# Tuning an antibody Fv against an Ensifer DUF982 protein

The starting design was an antibody Fv set against a largely helical face of a DUF982 domain-containing protein from Ensifer. All structures and binding outcomes here were predictions, with no experimental measurements behind them.

Target: MVESWNKCVIISLPELDGAQIVWTPNKATVLLGENWPAASGVAYFDAVDKCSDAMVGTYPWEQVRVAFIAAIAEAKVTRLR

Starting Fv: VH: QVQLVQSGAEVKKPGSSVKVSCKASGGSISDAAISWVRQAPGQGLEWMGWIVLIYGTINYAQKFQGRVIITADESSNTAYMELNSLKSEDTAVYYCAKRDLPDPYSSSYYHSEIKDIWGQGTMVTVSS VL: DIVLTQTPLSLPVSLGDQASISCRSSQSRLPKILHLFLHWYLQKPGQSPKLLIYKGSNRASGVPDRFSGSGSGTDFTLKISRVEAEDLGVYFCSQAVQDSLITFGAGTKLELK

Structure prediction before any mutation:
């Protein structure tokens, strides 16, 4: 069984071909830690910490989605959904 | 000051079980992650698992999955670790460690200090 | 599982020396953020471990500024600018990332020559 957010987030990143469909803090962490256009800013580090904590059960999964969307806005990443 | 006081040393036979308690004072276990870590004589630290009461999560290290049960009692502010089917290689000092969780709605979540408080340790000796 | 390789395993020093302890993670993913999951602990003789450095470089409360943590990618370092007697003991690095639970290095014993 796979836990997921109630709604996905879909983004386009310069380093990756095709839309990235994000259902989980796990996927969000990979994008933030490997493919993010600028590893800087308050919303970026907030999302990283919350995603990390959610994966080990010390932060609520659904609220991470909000933090990830804030990081998308801060980095001016193209959001498709 | 926050303190963790663990139950006393135990001597066990192979195949039996042990349950170690970890009572917190000066702080609540309800808003914390409680880890269990062991250290065999002359060896390093080995994380066993943790319980996070506010989010209802329990995680076990794969090595201990199926043998370890971590529980907590909020009314007594006490966490427990039970290790079953004991073997001689389970001889170790068992520590509990408490980490306070940041407010999930804090505007400075990523600036939150990590604060770990460890219990004094419980020696468990497994011998035939 | 992540393997944390600490070097050296034993570090003999004189009081007042600078000391440097390395931790290398087998995790090659997440290069931009891996340091945020790395922590350092000190276990003095006969005592429980105590958190020293968290998230790569942040000193825990009450830790003197002679301790500093640094690193990037998979290579992390703890430095002590001037070793004092109270600094003797075993230093452990610790890391927890996505697919693995908390892992400790084998430890580095800081001891007098």
């Amino acid at each position: 069984m796979v836990e997921s957010w109630n709604k996905c987030v879909i983004i386009s990143l310069p380093e990756l071909d095709g839309a990235q469909i994000v259902w989980t803090p796990n996927k969000a962490t990979v994008l933030l830690g490997e493919n993010w256009p600028a590893a800087s800013g308050v919303a970026y580090f907030d999302a990283v910490d919350k995603c990390s904590d959610a994966m080990v059960g010390t932060y609520p999964w659904e609220q991470v989605r909000v933090a990830f969307i804030a990081a998308i806005a801060e980095a001016k990443v193209t959001r498709l959904r | 000051q926050v303190q963790l006081v663990q139950s006393g040393a135990e001597v066990k036979k192979p195949g039996s079980s042990v349950k170690v308690s970890c009572k917190a004072s000066g702080g609540s276990i309800s808003d914390a992650a409680i880890s269990w870590v062991r250290q065999a004589p002359g060896q390093g630290l080995e994380w066993m698992g943790w319980i996070v009461l506010i989010y209802g999560t329990i995680n076990y290290a794969q090595k201990f999955q199926g043998r370890v049960i971590i529980t907590a009692d909020e009314s007594s502010n006490t966490a427990y670790m039970e290790l079953n089917s004991l073997k001689s290689e389970d001889t170790a000092v068992y520590y509990c460690a408490k980490r306070d969780l940041p407010d999930p709605y804090s505007s400075s979540y990523y600036h939150s200090e990590i604060k770990d408080i460890w219990g004094q340790g419980t020696m468990v000796t497994v011998s035939s | 599982d992540i393997v944390l390789t600490q070097t050296p395993l034993s570090l003999p020093v004189s009081l007042g020396d600078q000391a440097s302890i390395s931790c290398r993670s087998s995790q090659s993913r997440l290069p931009k953020i891996l340091h945020l999951f790395l922590h350092w602990y000190l276990q003095k003789p006969g005592q429980s471990p105590k958190l020293l450095i968290y998230k790569g470089s942040n000193r825990a409360s009450g830790v003197p500024d002679r301790f500093s943590g640094s690193g990037s990618g998979t290579d992390f370092t703890l430095k002590i600018s001037r070793v004092e007697a109270e600094d003797l003991g075993v230093y452990f690095c610790s890391q927890a990332v996505q697919d693995s639970l908390i892992t400790f290095g084998a430890g580095t014993k800081l001891e007098l020559k």

With each chain numbered sequentially, CDR-H2 covered target Val56 to Pro60, and CDR-H3 reached from that stretch onto the helix bearing Asp49 and Asp53. CDR-L1 lay across target Gly33, Glu34, Phe45 and Val48. Each variant was built on the best design so far, the template.

## 1. Heavy-chain Tyr109 to Met, light-chain Lys55 to Asn

Tyr109 lay against target Asp49, Lys50 and Tyr59 and hydrogen-bonded to Asp53, while Lys55 formed a salt bridge with Asp49. Predicted recognition was far poorer than the template's. No reliable pose emerged, but losing two partners of the acidic patch was a plausible cause.

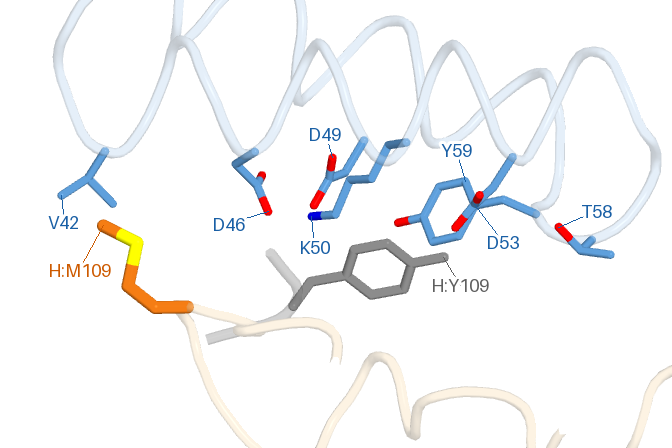
Heavy-chain Tyr109 (gray) to Met (orange), overlaid on the template's pose, with target residues including Asp49 and Asp53 in blue. These views use one predicted model apiece and draw its polar contacts as dashes; the text goes by what most predictions agree on, which may be fewer bonds.

## 2. Heavy-chain Tyr110 to Asn, light-chain Arg29 to Val

Tyr110 touched target Val42, Phe45, Asp46 and Asp49, and Arg29 paired with Glu34. Predicted binding was roughly preserved, and the template stayed. Neither replacement kept a steady contact, but the pose shifted and light-chain Lys55 gained a salt bridge to target Asp53, perhaps compensating.

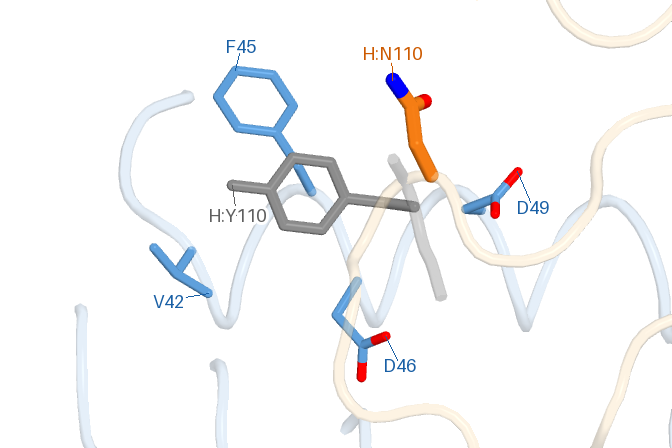
Heavy-chain Tyr110 to Asn, with target Val42, Phe45, Asp46 and Asp49.

## 3. Heavy-chain Tyr109 to Trp, light-chain Lys55 to Trp

The partners of target Asp53 and Asp49 both became indoles. This variant was predicted to engage far less strongly than the template. It had no dependable pose; lost positive charge and added bulk may both have hurt.

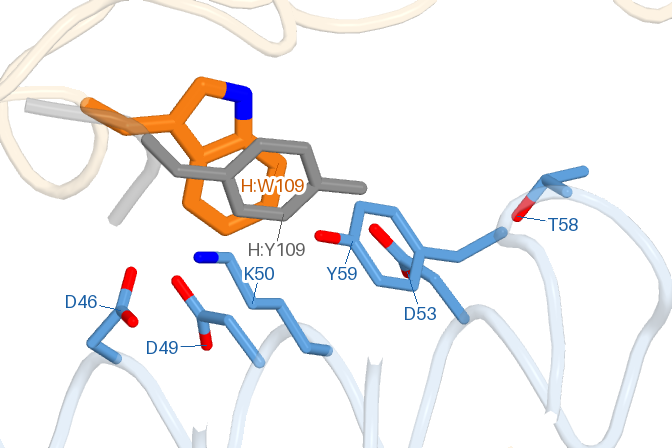
Heavy-chain Tyr109 to Trp, overlaid on the template's pose, with target Asp49, Asp53 and Tyr59.

## 4. Light-chain Ile33 to Tyr and Leu36 to Val

Ile33 sat against target Gly33, Tyr44 and Val48, and Leu36 against Phe45. The prediction was a worse binder. Its placement was uncertain, though tyrosine may have been too large between the helices, or valine too short.

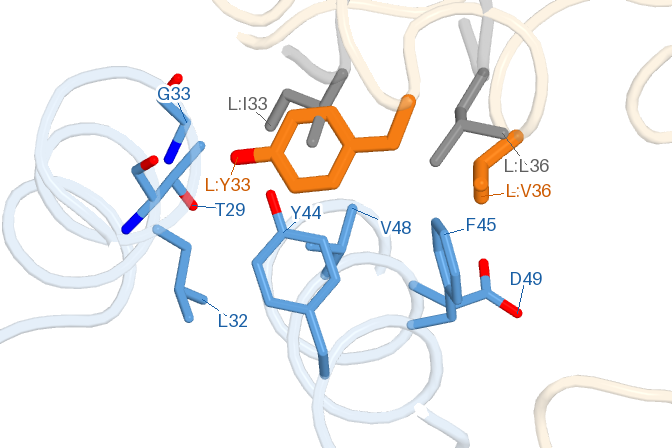
Light-chain Ile33 to Tyr and Leu36 to Val, with target Gly33, Tyr44, Phe45 and Val48.

## 5. Heavy-chain Tyr110 to Phe, light-chain Lys55 to Gln

Tyr110 lay beside target Phe45, and Lys55 paired with Asp49. Computed recognition fell below the template's, with no trustworthy pose. Since Tyr110 to Asn had been tolerated, neutralizing the lysine seemed a likelier cause than removing a hydroxyl.

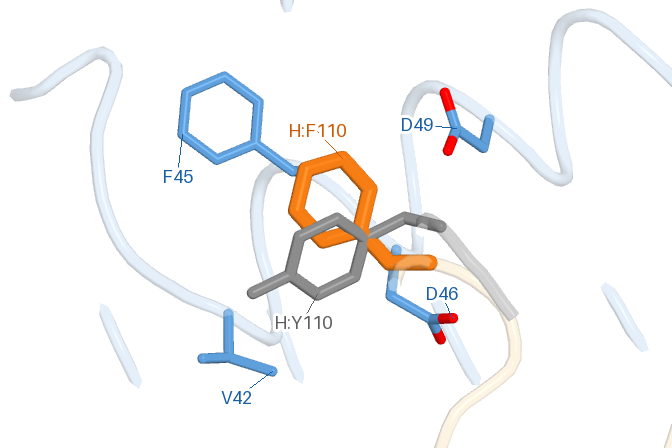
Heavy-chain Tyr110 to Phe, with target Val42, Phe45, Asp46 and Asp49.

## 6. Heavy-chain Pro104 to Leu, light-chain Ile33 to Pro

Pro104 touched target Tyr59 and Pro60, its backbone hydrogen-bonding to Tyr59, while Ile33 met Gly33, Tyr44 and Val48. Predicted binding was impaired. The pose was unresolved; proline restricts the backbone, so either loop could have changed shape.

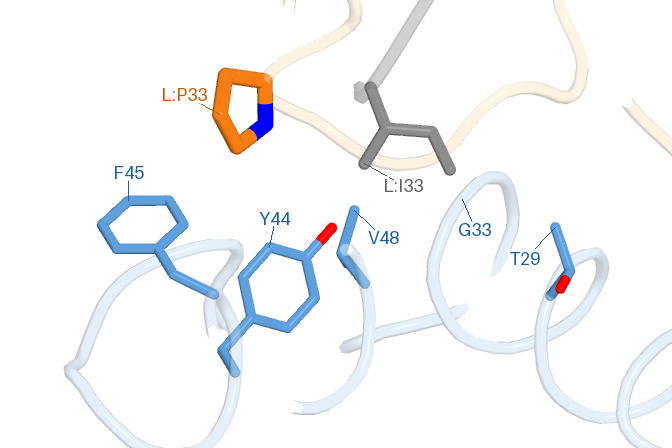
Light-chain Ile33 to Pro, with target Gly33, Tyr44 and Val48.

## 7. Heavy-chain Pro104 to Ala, light-chain Phe37 to Val

Pro104 rested on target Tyr59 and Pro60, and Phe37 on Ser52. The modelled variant engaged about as strongly as the template, which was retained. Alanine kept proline's contacts, suggesting the ring was dispensable. Valine only grazed Ser52, and CDR-L1 lost two backbone hydrogen bonds.

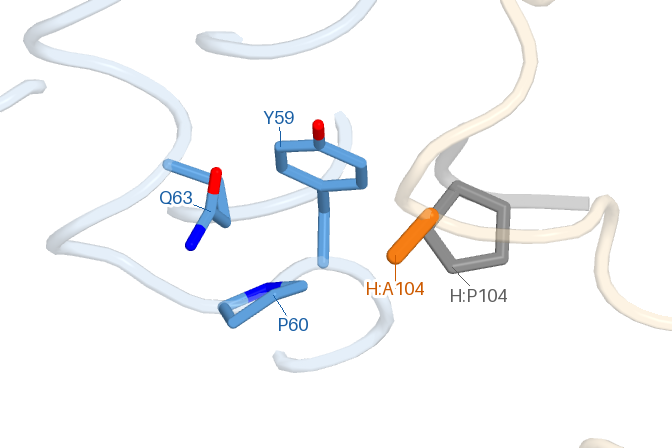
Heavy-chain Pro104 to Ala, with target Tyr59, Pro60 and Gln63.

## 8. Heavy-chain Leu101 to Ser, light-chain Leu30 to Asp

Leu101 touched target Thr58, and Leu30 met Thr29, Gly33 and Glu34. A far worse binder was predicted, without a credible pose. Both mutations removed hydrophobic surface, and the aspartate may have repelled Glu34.

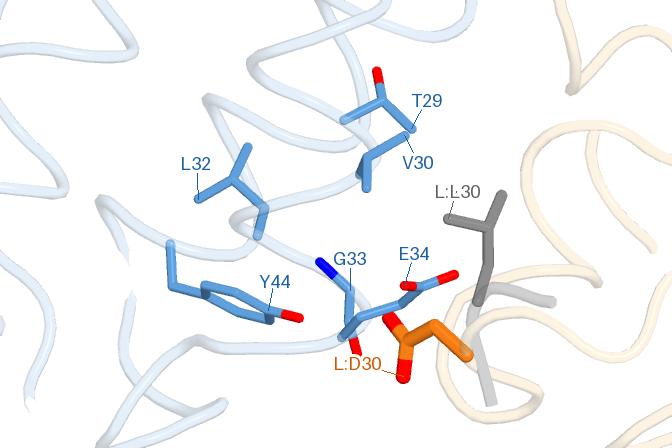
Light-chain Leu30 to Asp, with target Thr29, Gly33 and Glu34.

## 9. Heavy-chain Tyr105 to Ser and Tyr110 to Leu

Tyr105 hydrogen-bonded to target Gln63, and Tyr110 covered the patch around Phe45. Predicted recognition about equalled the template's, so neither mutation was kept. Serine made no steady contact, while leucine still met Phe45 and Asp46. Apparently neither ring was essential.

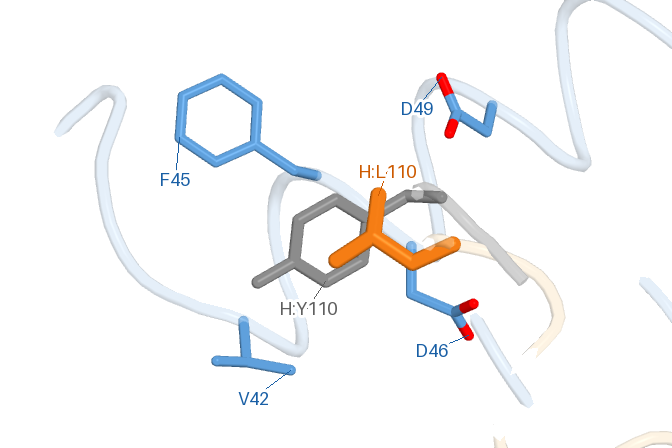
Heavy-chain Tyr110 to Leu, with target Val42, Phe45, Asp46 and Asp49.

## 10. Heavy-chain Tyr110 to Ser, light-chain Ile33 to Arg

Tyr110's contacts included target Phe45 and Asp46, and Ile33's were Gly33, Tyr44 and Val48. Computed binding was weakened. Serine hydrogen-bonded to Asp46, and arginine lay against Phae45 and Val48. Given position 110's tolerance, placing a charge on that nonpolar surface was the likelier problem.

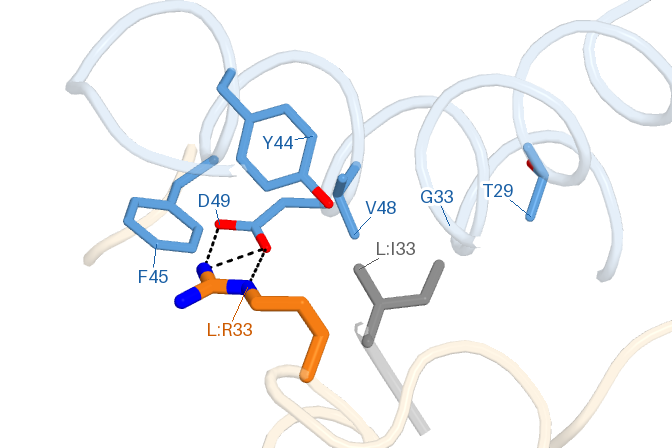
Light-chain Ile33 to Arg, with target Gly33, Tyr44, Phae45 and Val48.

## 11. Heavy-chain Tyr109 to Phe, light-chain Arg29 to Met

Tyr109 hydrogen-bonded to target Asp53, and Arg29 paired with Glu34. The variant was expected to engage about as strongly as the template and was not adopted. In a shifted pose, phenylalanine merely brushed target Asp46 and methionine had no stable partner. New CDR-L1 contacts with target Glu34, Ser52 and Val56 may have offset the losses.

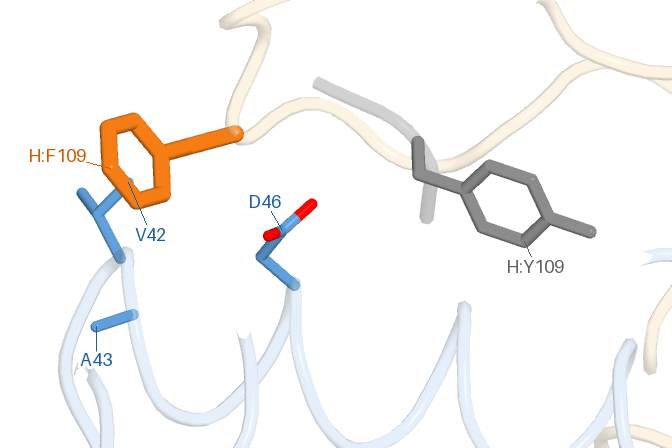
Heavy-chain Tyr109 to Phe, the template overlaid on the new pose, with target Val42, Ala43 and Asp46.

## 12. Heavy-chain Val52 to Thr, light-chain Ser100 to Ala

Val52 touched target Thr58, while Ser100 had no steady contact. This was predicted to be a better binder and became the template. Threonine, shaped like valine but bearing a hydroxyl, hydrogen-bonded to the backbone of target Gly57; alanine found no regular partner. The pose shifted, bringing heavy-chain Arg99 onto target Thr58 and light-chain Phe37 onto target Thr29. The new bond plausibly helped, though neither mutation was tested alone.

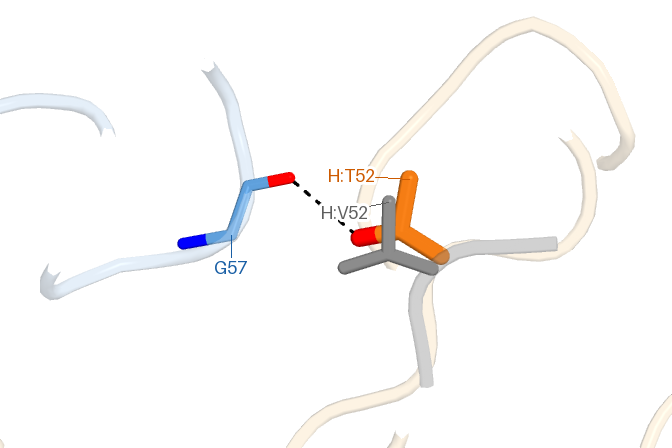
Heavy-chain Val52 to Thr, the previous template overlaid on the new pose, with target Gly57.

## 13. Heavy-chain Tyr109 to Arg, light-chain Arg29 to Ser

Tyr109 now touched target Lys50 and Tyr59 and bonded to Asp53, while Arg29 rested on Glu34. Predicted recognition was poorer than the template's. The new arginine met target Val42 instead, and serine held no steady contact. Either loss could have mattered.

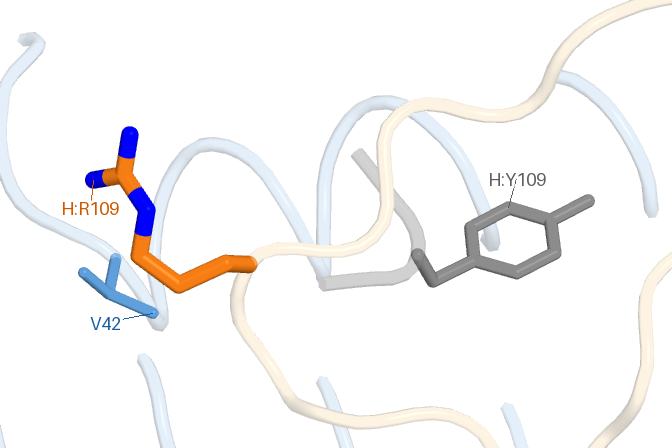
Heavy-chain Tyr109 to Arg, the template overlaid on the new pose, with target Val42.

## 14. Heavy-chain Tyr109 to Arg, light-chain Leu36 to Phe

Tyr109 again started on target Lys50, Asp53 and Tyr59, and Leu36 touched Val48. Predicted binding improved, and both mutations entered the template. Phenylalanine spread over target Phe45, Val48 and Asp49. Arginine had no stable contact, but heavy-chain Ser112 gained hydrogen bonds to target Asp49 and Asp53. The contrast with variant 13 suggested that the broader ring, keeping light-chain Arg29, or both made the difference.

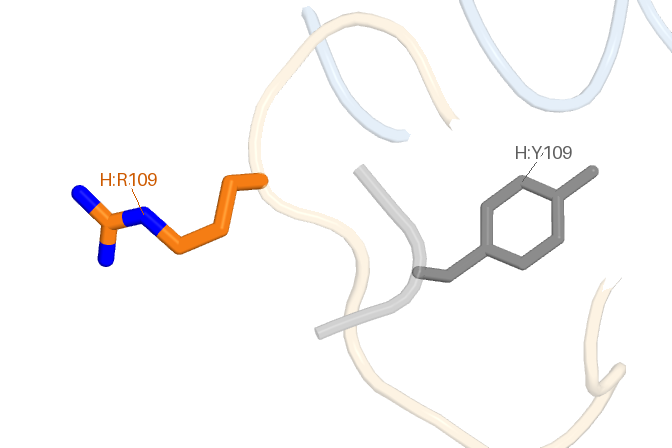
Heavy-chain Tyr109 to Arg, the previous template overlaid on the new pose, with no target residue near enough to draw.

## 15. Heavy-chain Tyr105 to Leu, light-chain Leu30 to Ala

Tyr105 touched target Gln63, and Leu30 met target Val30, Gly33 and Glu34. The modelled variant engaged more strongly than the template and replaced it. The new leucine had no steady contact, while alanine sat against target Thr29 and Gly33 and hydrogen-bonded through its backbone to Glu34. The smaller side chain may have let CDR-L1 settle closer, outweighing a lost bond from heavy-chain Pro104 to target Tyr59.

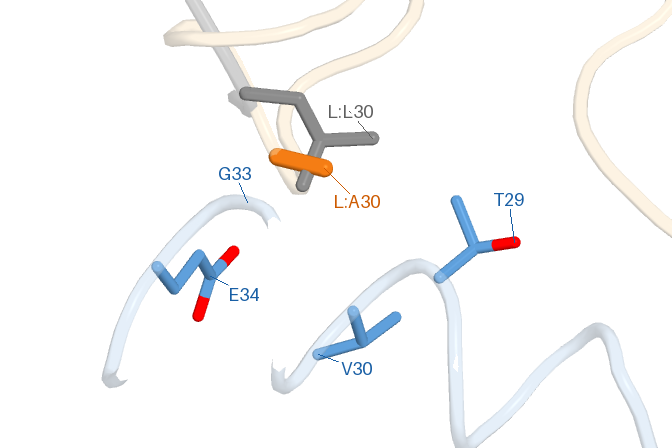
Light-chain Leu30 to Ala, with target Thr29, Val30, Gly33 and Glu34.

## 16. Light-chain Ala30 to Leu and Lys32 to Arg

Both original residues touched target Gly33, and Ala30 also bonded to Glu34. The prediction was a weaker binder than the template. Leucine touched target Val30, Gly33 and Glu34 without that backbone bond, and arginine moved to target Ala39. Extra bulk may have unseated the loop.

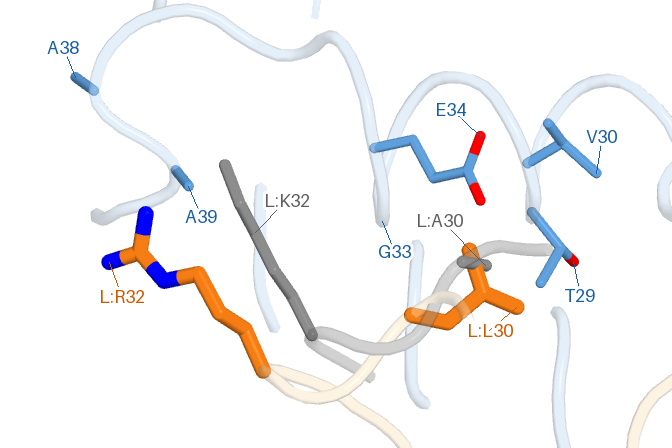
Light-chain Ala30 to Leu and Lys32 to Arg, with target Gly33, Glu34 and Ala39.

## 17. Light-chain Arg29 to Ser and Ala30 to Leu

Arg29 held target Glu34 by a salt bridge, and Ala30 held it by a backbone hydrogen bond. Computed recognition was poorer than the template's. Both replacements still touched Glu34, but both polar interactions disappeared, which probably explained the decline.

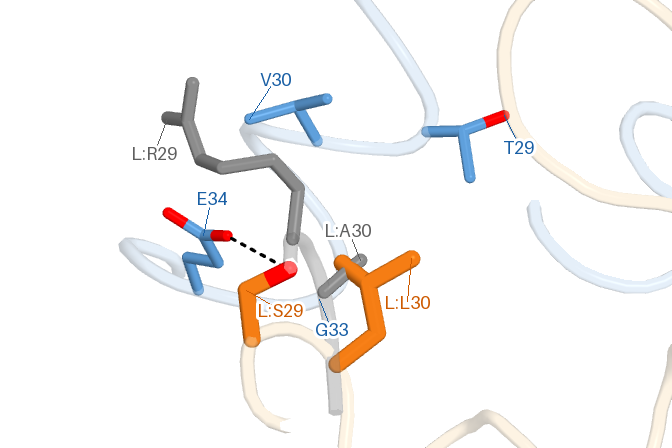
Light-chain Arg29 to Ser and Ala30 to Leu, with target Thr29, Val30, Gly33 and Glu34.

## The final design and what the target favored

Variant 15 was the best, predicted to bind far better than the start. It carried heavy-chain Thr52, Leu105 and Arg109, and light-chain Ala30, Phe36 and Ala100.

Final Fv: VH: QVQLVQSGAEVKKPGSSVKVSCKASGGSISDAAISWVRQAPGQGLEWMGWITLIYGTINYAQKFQGRVIITADESSNTAYMELNSLKSEDTAVYYCAKRDLPDPLSSSRYHSEIKDIWGQGTMVTVSS VL: DIVLTQTPLSLPVSLGDQASISCRSSQSRAPKILHFFLHWYLQKPGQSPKLLIYKGSNRASGVPDRFSGSGSGTDFTLKISRVEAEDLGVYFCSQAVQDALITFGAGTKLELK

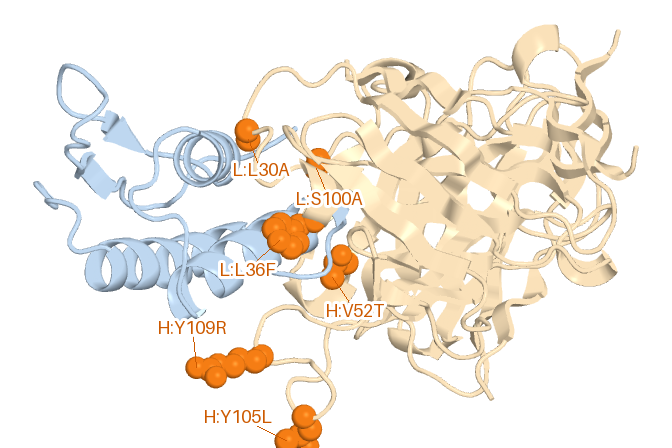
The final complex, with the target pale blue, the binder pale orange and the mutated side chains as orange spheres.

Because mutations came in pairs, individual preferences remained inferences. At target Asp49 and Asp53, the predictions favored a positive charge and hydrogen-bond donors, supplied by light-chain Lys55 and heavy-chain Ser112. At target Gly57 they favored a small hydroxyl side chain, heavy-chain Thr52, with heavy-chain Trp50, Tyr55 and Leu101 packing nearby.

Across the helices, they favored light-chain residues of graded size: small Ala30 against target Gly33, aliphatic Ile33 between target Gly33 and Val48, and aromatic Phe36 over target Phe45. Light-chain Arg29, beside target Glu34, was replaceable early but seemed worth keeping in the later pose. Heavy-chain positions 104, 105, 109 and 110 each tolerated some substitution.

The predictions went against every variant that replaced light-chain Lys55 or Ile33, put an acid at light-chain position 30, or restored leucine there once alanine was in place.